Minibinder mutations against an alphaproteobacterial Rieske domain-containing protein

The site on this Rieske domain-containing protein from Alphaproteobacteria posed a mixed chemical problem. Its loops presented aromatic and aliphatic side chains beside histidines and backbone groups, with acidic residues nearby, so a binder had to cover nonpolar surface without stranding polar atoms. Every structure and binding effect described here was predicted by computation, not measured.

Target sequence: MAWHAVAKAEDVAEGTVRAASAAGIMLALYRIDGAFYATSDVCTHAFALLSDGYLDGDCIECPIHQALFHVPTGEVRSEPASVPLKTYPIRLEGDTLMVEIAED

Starting 94-residue minibinder: SRNILKPQARFMQRYKGINKEHAKMLKNQLDEYFEEIVKNKESREYIEESLKEAKEALEMAQKMVKDGEYNKEVAEMIVKNIKEFIEKLEKLLQ

The predicted pose of the binder on its target:
């Protein structure tokens, strides 16, 4: 497990989602009620990236089929999705967001 | 009808790990999008814009076939899927 710099906190505005990457993993970064989250950017249901979707509260909507995922846990919140998102630990070090990714 | 072609093009551009399951998702989504265009009786202008975007997506998929970072068989499936969708749109405009 290793921590990777993925973005500056100022680049992830409240109520937004932003694409990032680290260690060959495509990530979506979120700022929700002042807290940061990270999930896979690859939708489990559709040919799409979640960073192109719509953040509604603490759920991310896929841009194609309106599938909803709970960002903090990755859990599916609506059909047609059925497979949860992978989530990643994220923390703020100074002004930099760090995401923990398994080495391997 | 919600435009799905730009998100699909961005997915192709950015995700090198596209596999056969993703190609199947693409085909299903394009088939559904086509049916929505017909059902909603979208304007000729809407169909023409969709066709332009589909042709841009096709160009990207054709580059994926030659790009060693993508699975070639999967990229060829994606090319076929987009070509079929384009043909359907062109028939609507005839």
């Amino acid at each position: 497990m290793a921590w990777h710099a993925v973005a500056k906190a100022e680049d992830v505005a409240e109520g937004t989602v932003r694409a990032a990457s680290a260690a060959g993993i495509m990530l979506a970064l979120y700022r929700i009620d002042g807290a940061f989250y990270a999930t896979s950017d690859v939708c489990t249901h559709a040919f799409a990236l979640l960073s192109d979707g719509y953040l509604d509260g603490d759920c991310i909507e896929c841009p194609i089929h309106q599938a909803l995922f709970h960002v903090p846990t990755g859990e599916v919140r609506s059909e047609p999705a059925s497979v949860p998102l992978k989530t990643y630990p994220i923390r703020l070090e100074g002004d930099t967001l760090m995401v923990e990714i398994a080495e391997d | 009808s919600r435009n799905i072609l730009k998100p699909q093009a961005r997915f192709m551009q950015r995700y090198k790990g596209i596999n056969k399951e993703h190609a199947k998702m693409l085909k299903n989504q394009l088939d559904e999008y086509f049916e929505e265009i017909v059902k909603n009786k979208e304007s000729r202008e809407y169909i023409e814009e969709s066709l332009k975007e589909a042709k841009e997506a096709l160009e990207m998929a054709q580059k994926m076939v030659k790009d060693g970072e993508y699975n070639k068989e999967v990229a060829e499936m994606i090319v076929k899927n987009i070509k079929e969708f384009i043909e359907k749109l062109e028939k609507l405009l005839q």

Each mutant was made from the reference, the best design so far, and compared with it. Mutated residues belong to the binder, and the partners they touched belong to the target.

Mutant 1. F11K changed a helix 1 ring that lay against target V42, F47, A48 and L49, while E32T replaced a helix 2 hydrogen bond partner of H65. The pair was predicted to be strongly deleterious. No reliable binding geometry emerged, plausibly because lysine brought charge into a nonpolar patch.

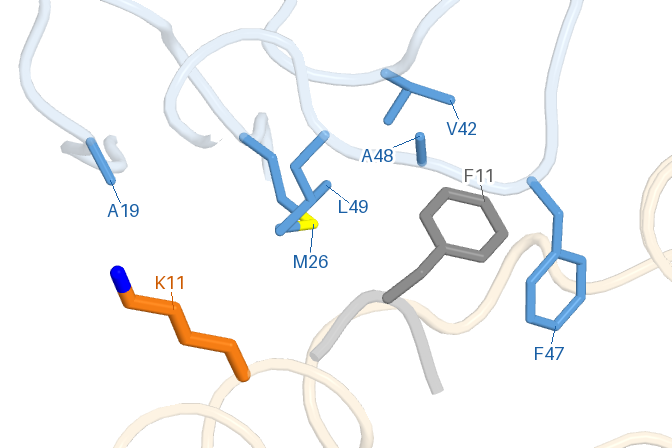
F11K overlaid on the earlier pose near target V42, F47, A48 and L49, with the old side chain gray, the new one orange and target residues blue. These views use one predicted model apiece and draw its polar contacts as dashes; the text follows the consensus of the predictions, so the two can differ.

Mutant 2. Q29L and E32D altered helix 2, where Q29 touched target A46, I64 and H65, and E32 hydrogen-bonded to H65. The mutant came out far behind in the prediction. Its placement was uncertain; leucine lacks polar groups, and aspartate may have been too short to reach H65.

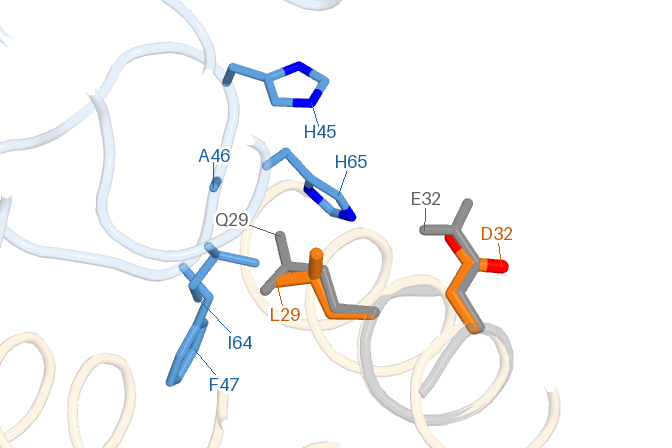
Q29L and E32D overlaid on the earlier pose near target A46, I64 and H65.

Mutant 3. R10N removed a helix 1 salt bridge to target D52, F11W enlarged the ring beside F47 and L49, and Q29A trimmed the contact with A46, I64 and H65. The combination was computed to be very unfavorable. With no dependable complex, lost charge, crowding and lost packing all remained possible causes.

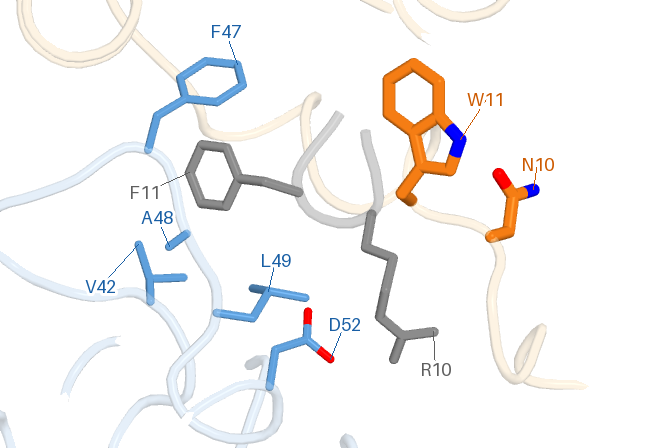
F11W and R10N overlaid on the earlier pose near target F47, L49 and D52.

Mutant 4. R2L replaced a loop arginine that paired with target E61, hydrogen-bonded to the P63 backbone and touched Q66. Alongside it, Q8Y in helix 1 changed a neighbor of F47 and I64, and I78V in helix 4 shortened another F47 contact. The result was far inferior by the score. Docking was unresolved, perhaps partly because leucine could make neither of the arginine's polar bonds.

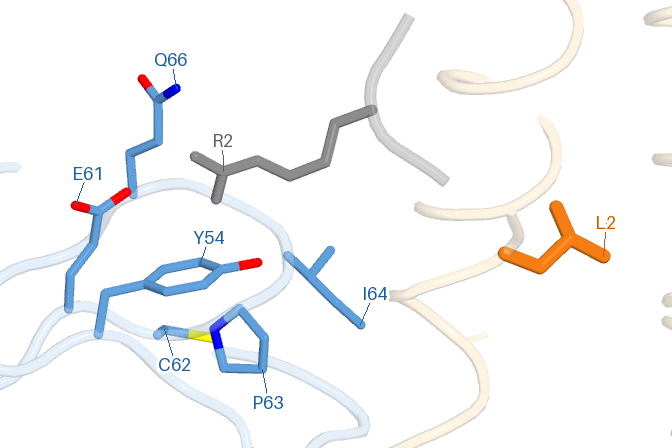
R2L overlaid on the earlier pose near target E61, P63 and Q66.

Mutant 5. R10T, Y15L and Q29W changed the partner of target D52, a loop tyrosine resting on M26 and V42, and the glutamine beside A46, I64 and H65. The modelled interaction got much weaker. No trustworthy arrangement was found; the missing salt bridge, smaller loop residue or bulky tryptophan could each have contributed.

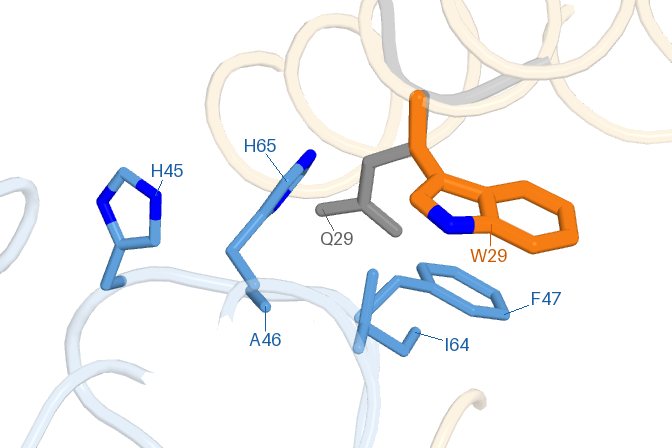
Q29W overlaid on the earlier pose near target A46, I64 and H65.

Mutant 6. R10K exchanged the cation facing target D52, and I78L reshaped a side chain touching F47. Together they were predicted to be about neutral, and the reference stayed. Lysine kept the salt bridge and leucine still met F47, suggesting that both positions tolerated similar chemistry.

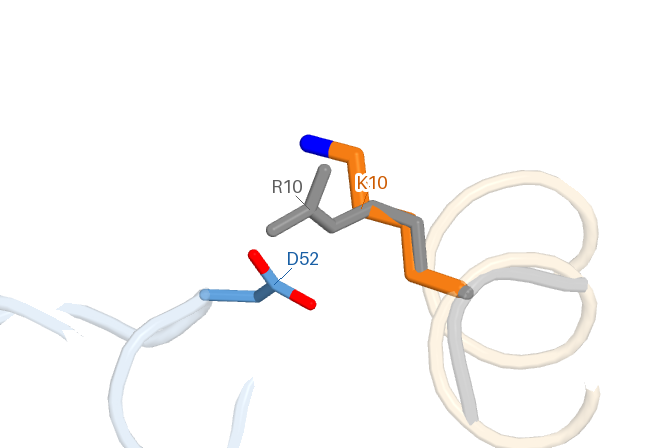
R10K beside target D52.

Mutant 7. I4M changed a helix 1 contact with target I64, F11L the ring on V42, F47, A48 and L49, and I78M a contact with F47. This mutant came out behind in the prediction. Both methionines kept their partners, and L11 traded V42 for M26. Binder R14 also reached target M26, and Q29 gained packing and a backbone hydrogen bond with F47. However, binder P7 lost P63 and Q8 lost I64, which may have outweighed the gains.

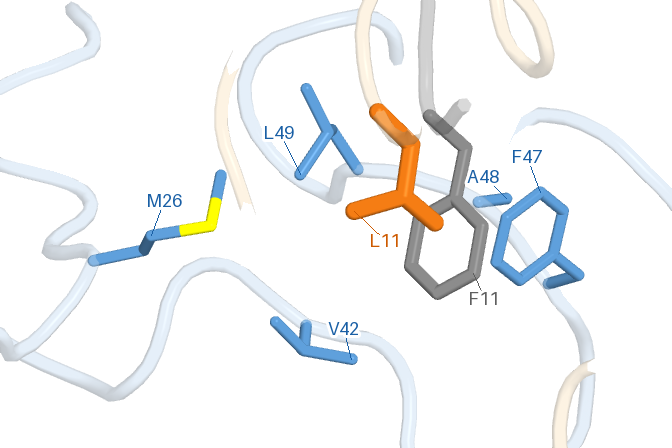
F11L among target M26, V42, F47, A48 and L49.

Mutant 8. P7D replaced a helix 1 proline on target P63, R10E reversed the charge facing D52, and M25F enlarged a helix 2 residue on H45 and A46. The set was computed to be highly unfavorable. The binding mode was uncertain, and repulsion between the new carboxylates and the acidic target edge was one plausible cause.

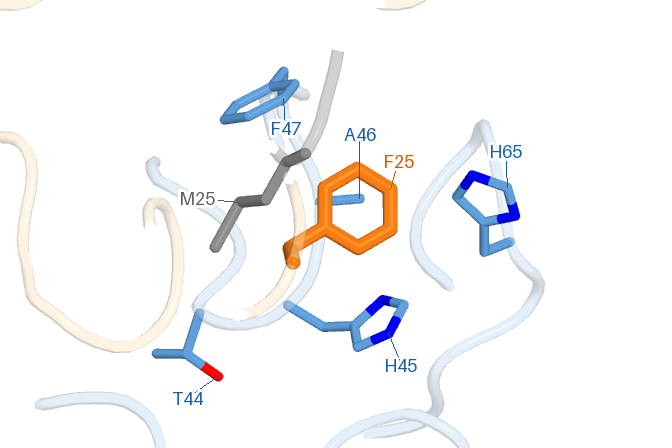
M25F near target H45 and A46.

Mutant 9. R10M neutralized the partner of target D52, F11I changed the ring beside F47 and L49, and H22P replaced a helix 2 contact with F47. Modelled binding weakened sharply, with no credible docking. Beyond the lost charge, proline may have distorted its helix.

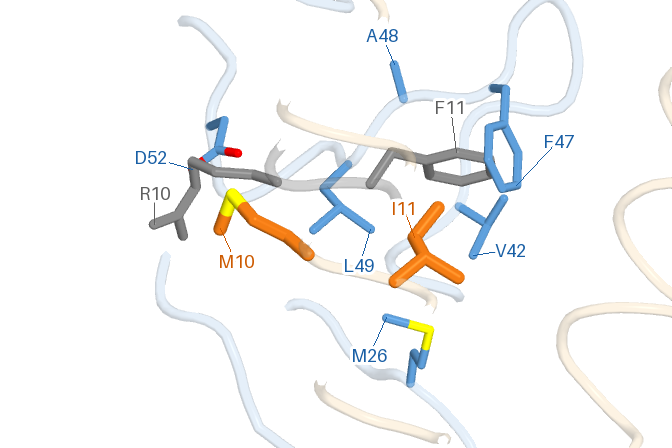
F11I and R10M near target F47, L49 and D52.

Mutant 10. R10E placed an acid opposite target D52, while L26V shortened a helix 2 side chain on F47. By the score, the pair was greatly inferior. No position on the target was well supported, consistent with charge repulsion, poorer coverage of F47, or both.

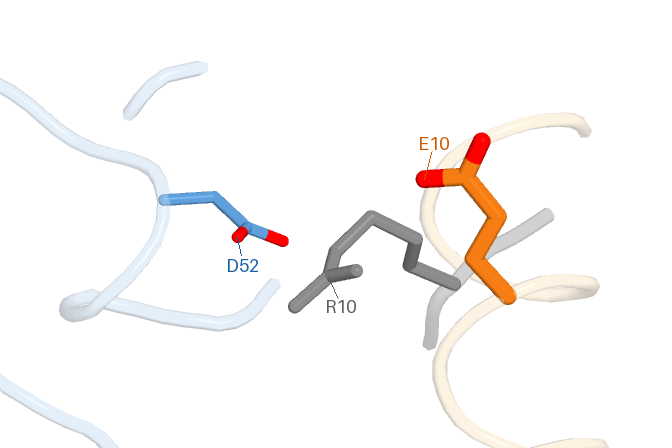
R10E beside target D52.

Mutant 11. P7M, R10K and Q29I changed the residues on target P63, on D52, and on A46, I64 and H65, respectively. They were predicted to be severely deleterious, and the complex was poorly defined. Since mutant 6 tolerated R10K, the other mutations were likelier causes.

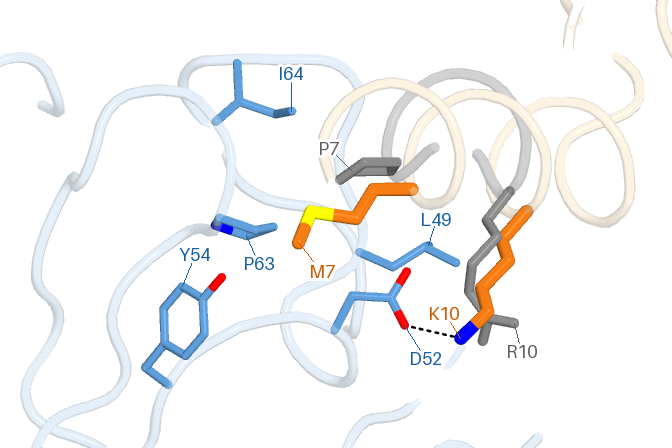
P7M and R10K near target D52 and P63.

Mutant 12. R14G removed a helix 1 side chain lying on target L49, and Y15D replaced the ring on M26 and V42. The mutant fell far behind in the prediction. No convincing complex formed, probably because glycine and aspartate offered little cover for these nonpolar residues.

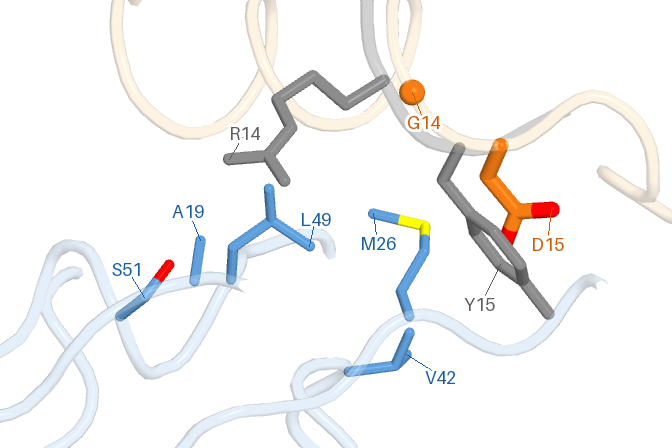
R14G and Y15D near target M26, V42 and L49.

Mutant 13. Q8I replaced the glutamine on target F47 and I64, and F11M the ring on V42, F47, A48 and L49. The pair was computed to be favorable and became the reference. I8 touched F47, M11 retained all its partners except V42, and binder Q29 gained packing and a backbone hydrogen bond with F47. A nonpolar residue at 8 and a flexible one at 11 may have fitted F47 better, though neither was tested alone. The hydrogen bond did not suffice as an explanation, since mutant 7 had it too.

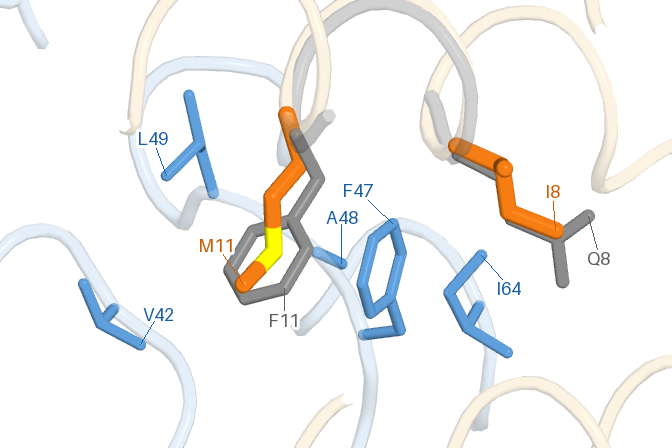
F11M and Q8I near target F47, A48, L49 and I64.

Mutant 14. H22N, M25W and L26M all lay in helix 2, where H22 and L26 touched target F47 and M25 touched H45 and A46. The modelled interaction became far weaker. Each new residue kept those partners and W25 added T44, so the contacts did not explain the decline.

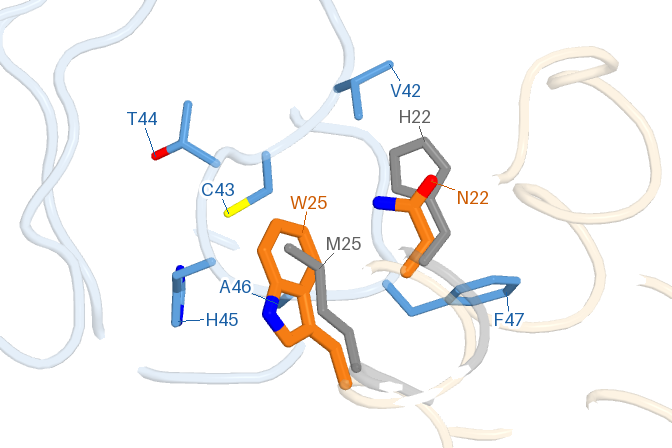
M25W and H22N near target T44, H45, A46 and F47.

Mutant 15. Y15K changed the loop residue on target M26 and V42, while I18N, also in a loop, and H22Y changed neighbors of F47. The prediction was strongly unfavorable, leaving the binder's placement in doubt. Lysine and asparagine may have been too polar for this surface.

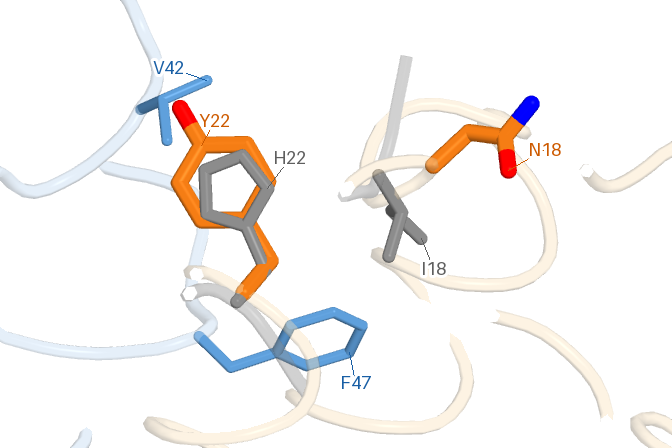
H22Y and I18N near target V42 and F47.

Mutant 16. Q29D shortened a residue that now touched target A46, F47 and I64 and hydrogen-bonded to the F47 backbone. Y33Q in helix 2 and E48Q in helix 3 changed residues without steady target contacts. The mutant came out ahead in the prediction, and all its mutations were carried forward. D29 kept A46, I64 and the hydrogen bond but no longer packed against F47; binder I8 gained I64. A compact hydrogen bond acceptor may have suited this spot, although the other mutations could have helped indirectly.

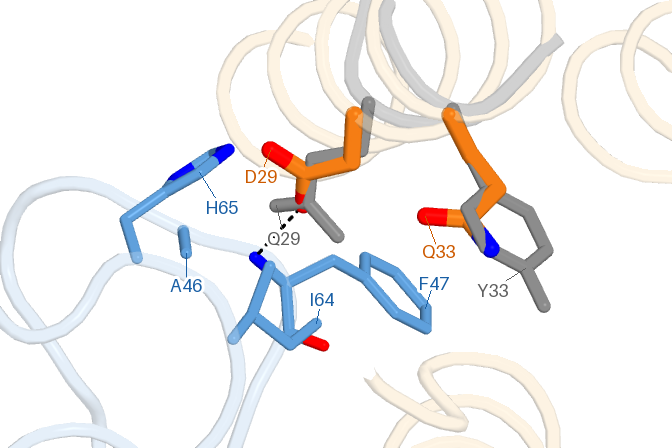
Q29D and Y33Q with target A46, F47, I64 and H65.

Mutant 17. M12W enlarged a helix 1 residue on target F47, and Y15H changed the ring on M26 and V42. These were predicted to be heavily deleterious, with no reliable bound structure. Tryptophan may have crowded F47, or histidine may have covered its partners less well.

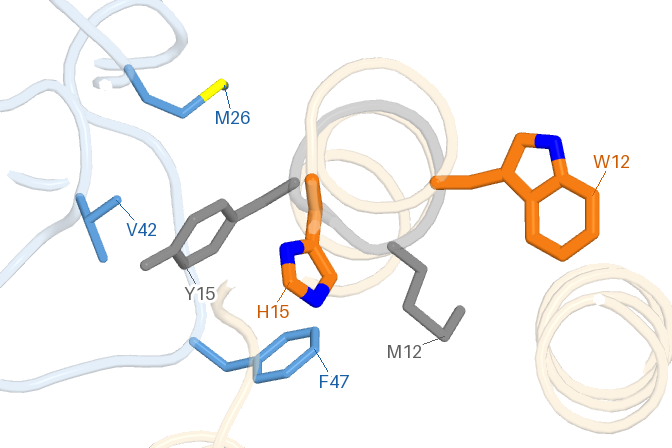
Y15H and M12W overlaid on the earlier pose near target M26, V42 and F47.

The best design overall was mutant 16, carrying Q8I, F11M, Q29D, Y33Q and E48Q. It was far superior to the start by the score, and its interface was predicted with confidence.

Final sequence: SRNILKPIARMMQRYKGINKEHAKMLKNDLDEQFEEIVKNKESREYIQESLKEAKEALEMAQKMVKDGEYNKEVAEMIVKNIKEFIEKLEKLLQ

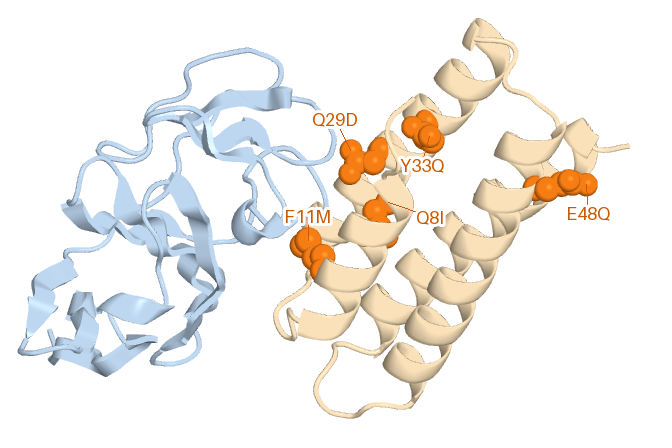
The final complex, with the target pale blue, the binder pale orange and side chains differing from the start as orange spheres.

The predictions favored a mostly nonpolar cradle around target F47, formed by binder I8, M11, M12, I18, H22, L26 and I78, with leucine also tolerated at 78. Around it, binder I4 and P7 covered target I64 and P63, M25 covered H45 and A46, and Y15 covered M26 and V42.

At the acidic edge, the predictions favored cations: in the final model, binder R2 paired with target E61 and hydrogen-bonded to the C62 and P63 backbone, while R10 and R14 paired with D52. Polar partners completed the interface, with binder D29 bonding to the F47 backbone and E32 to H65.

The predictions argued against losing the positive charge at binder position 10, putting lysine, tryptophan or a branched side chain at 11, replacing Y15, or making 29 nonpolar. Because every mutant combined mutations, these were recurring patterns rather than isolated effects.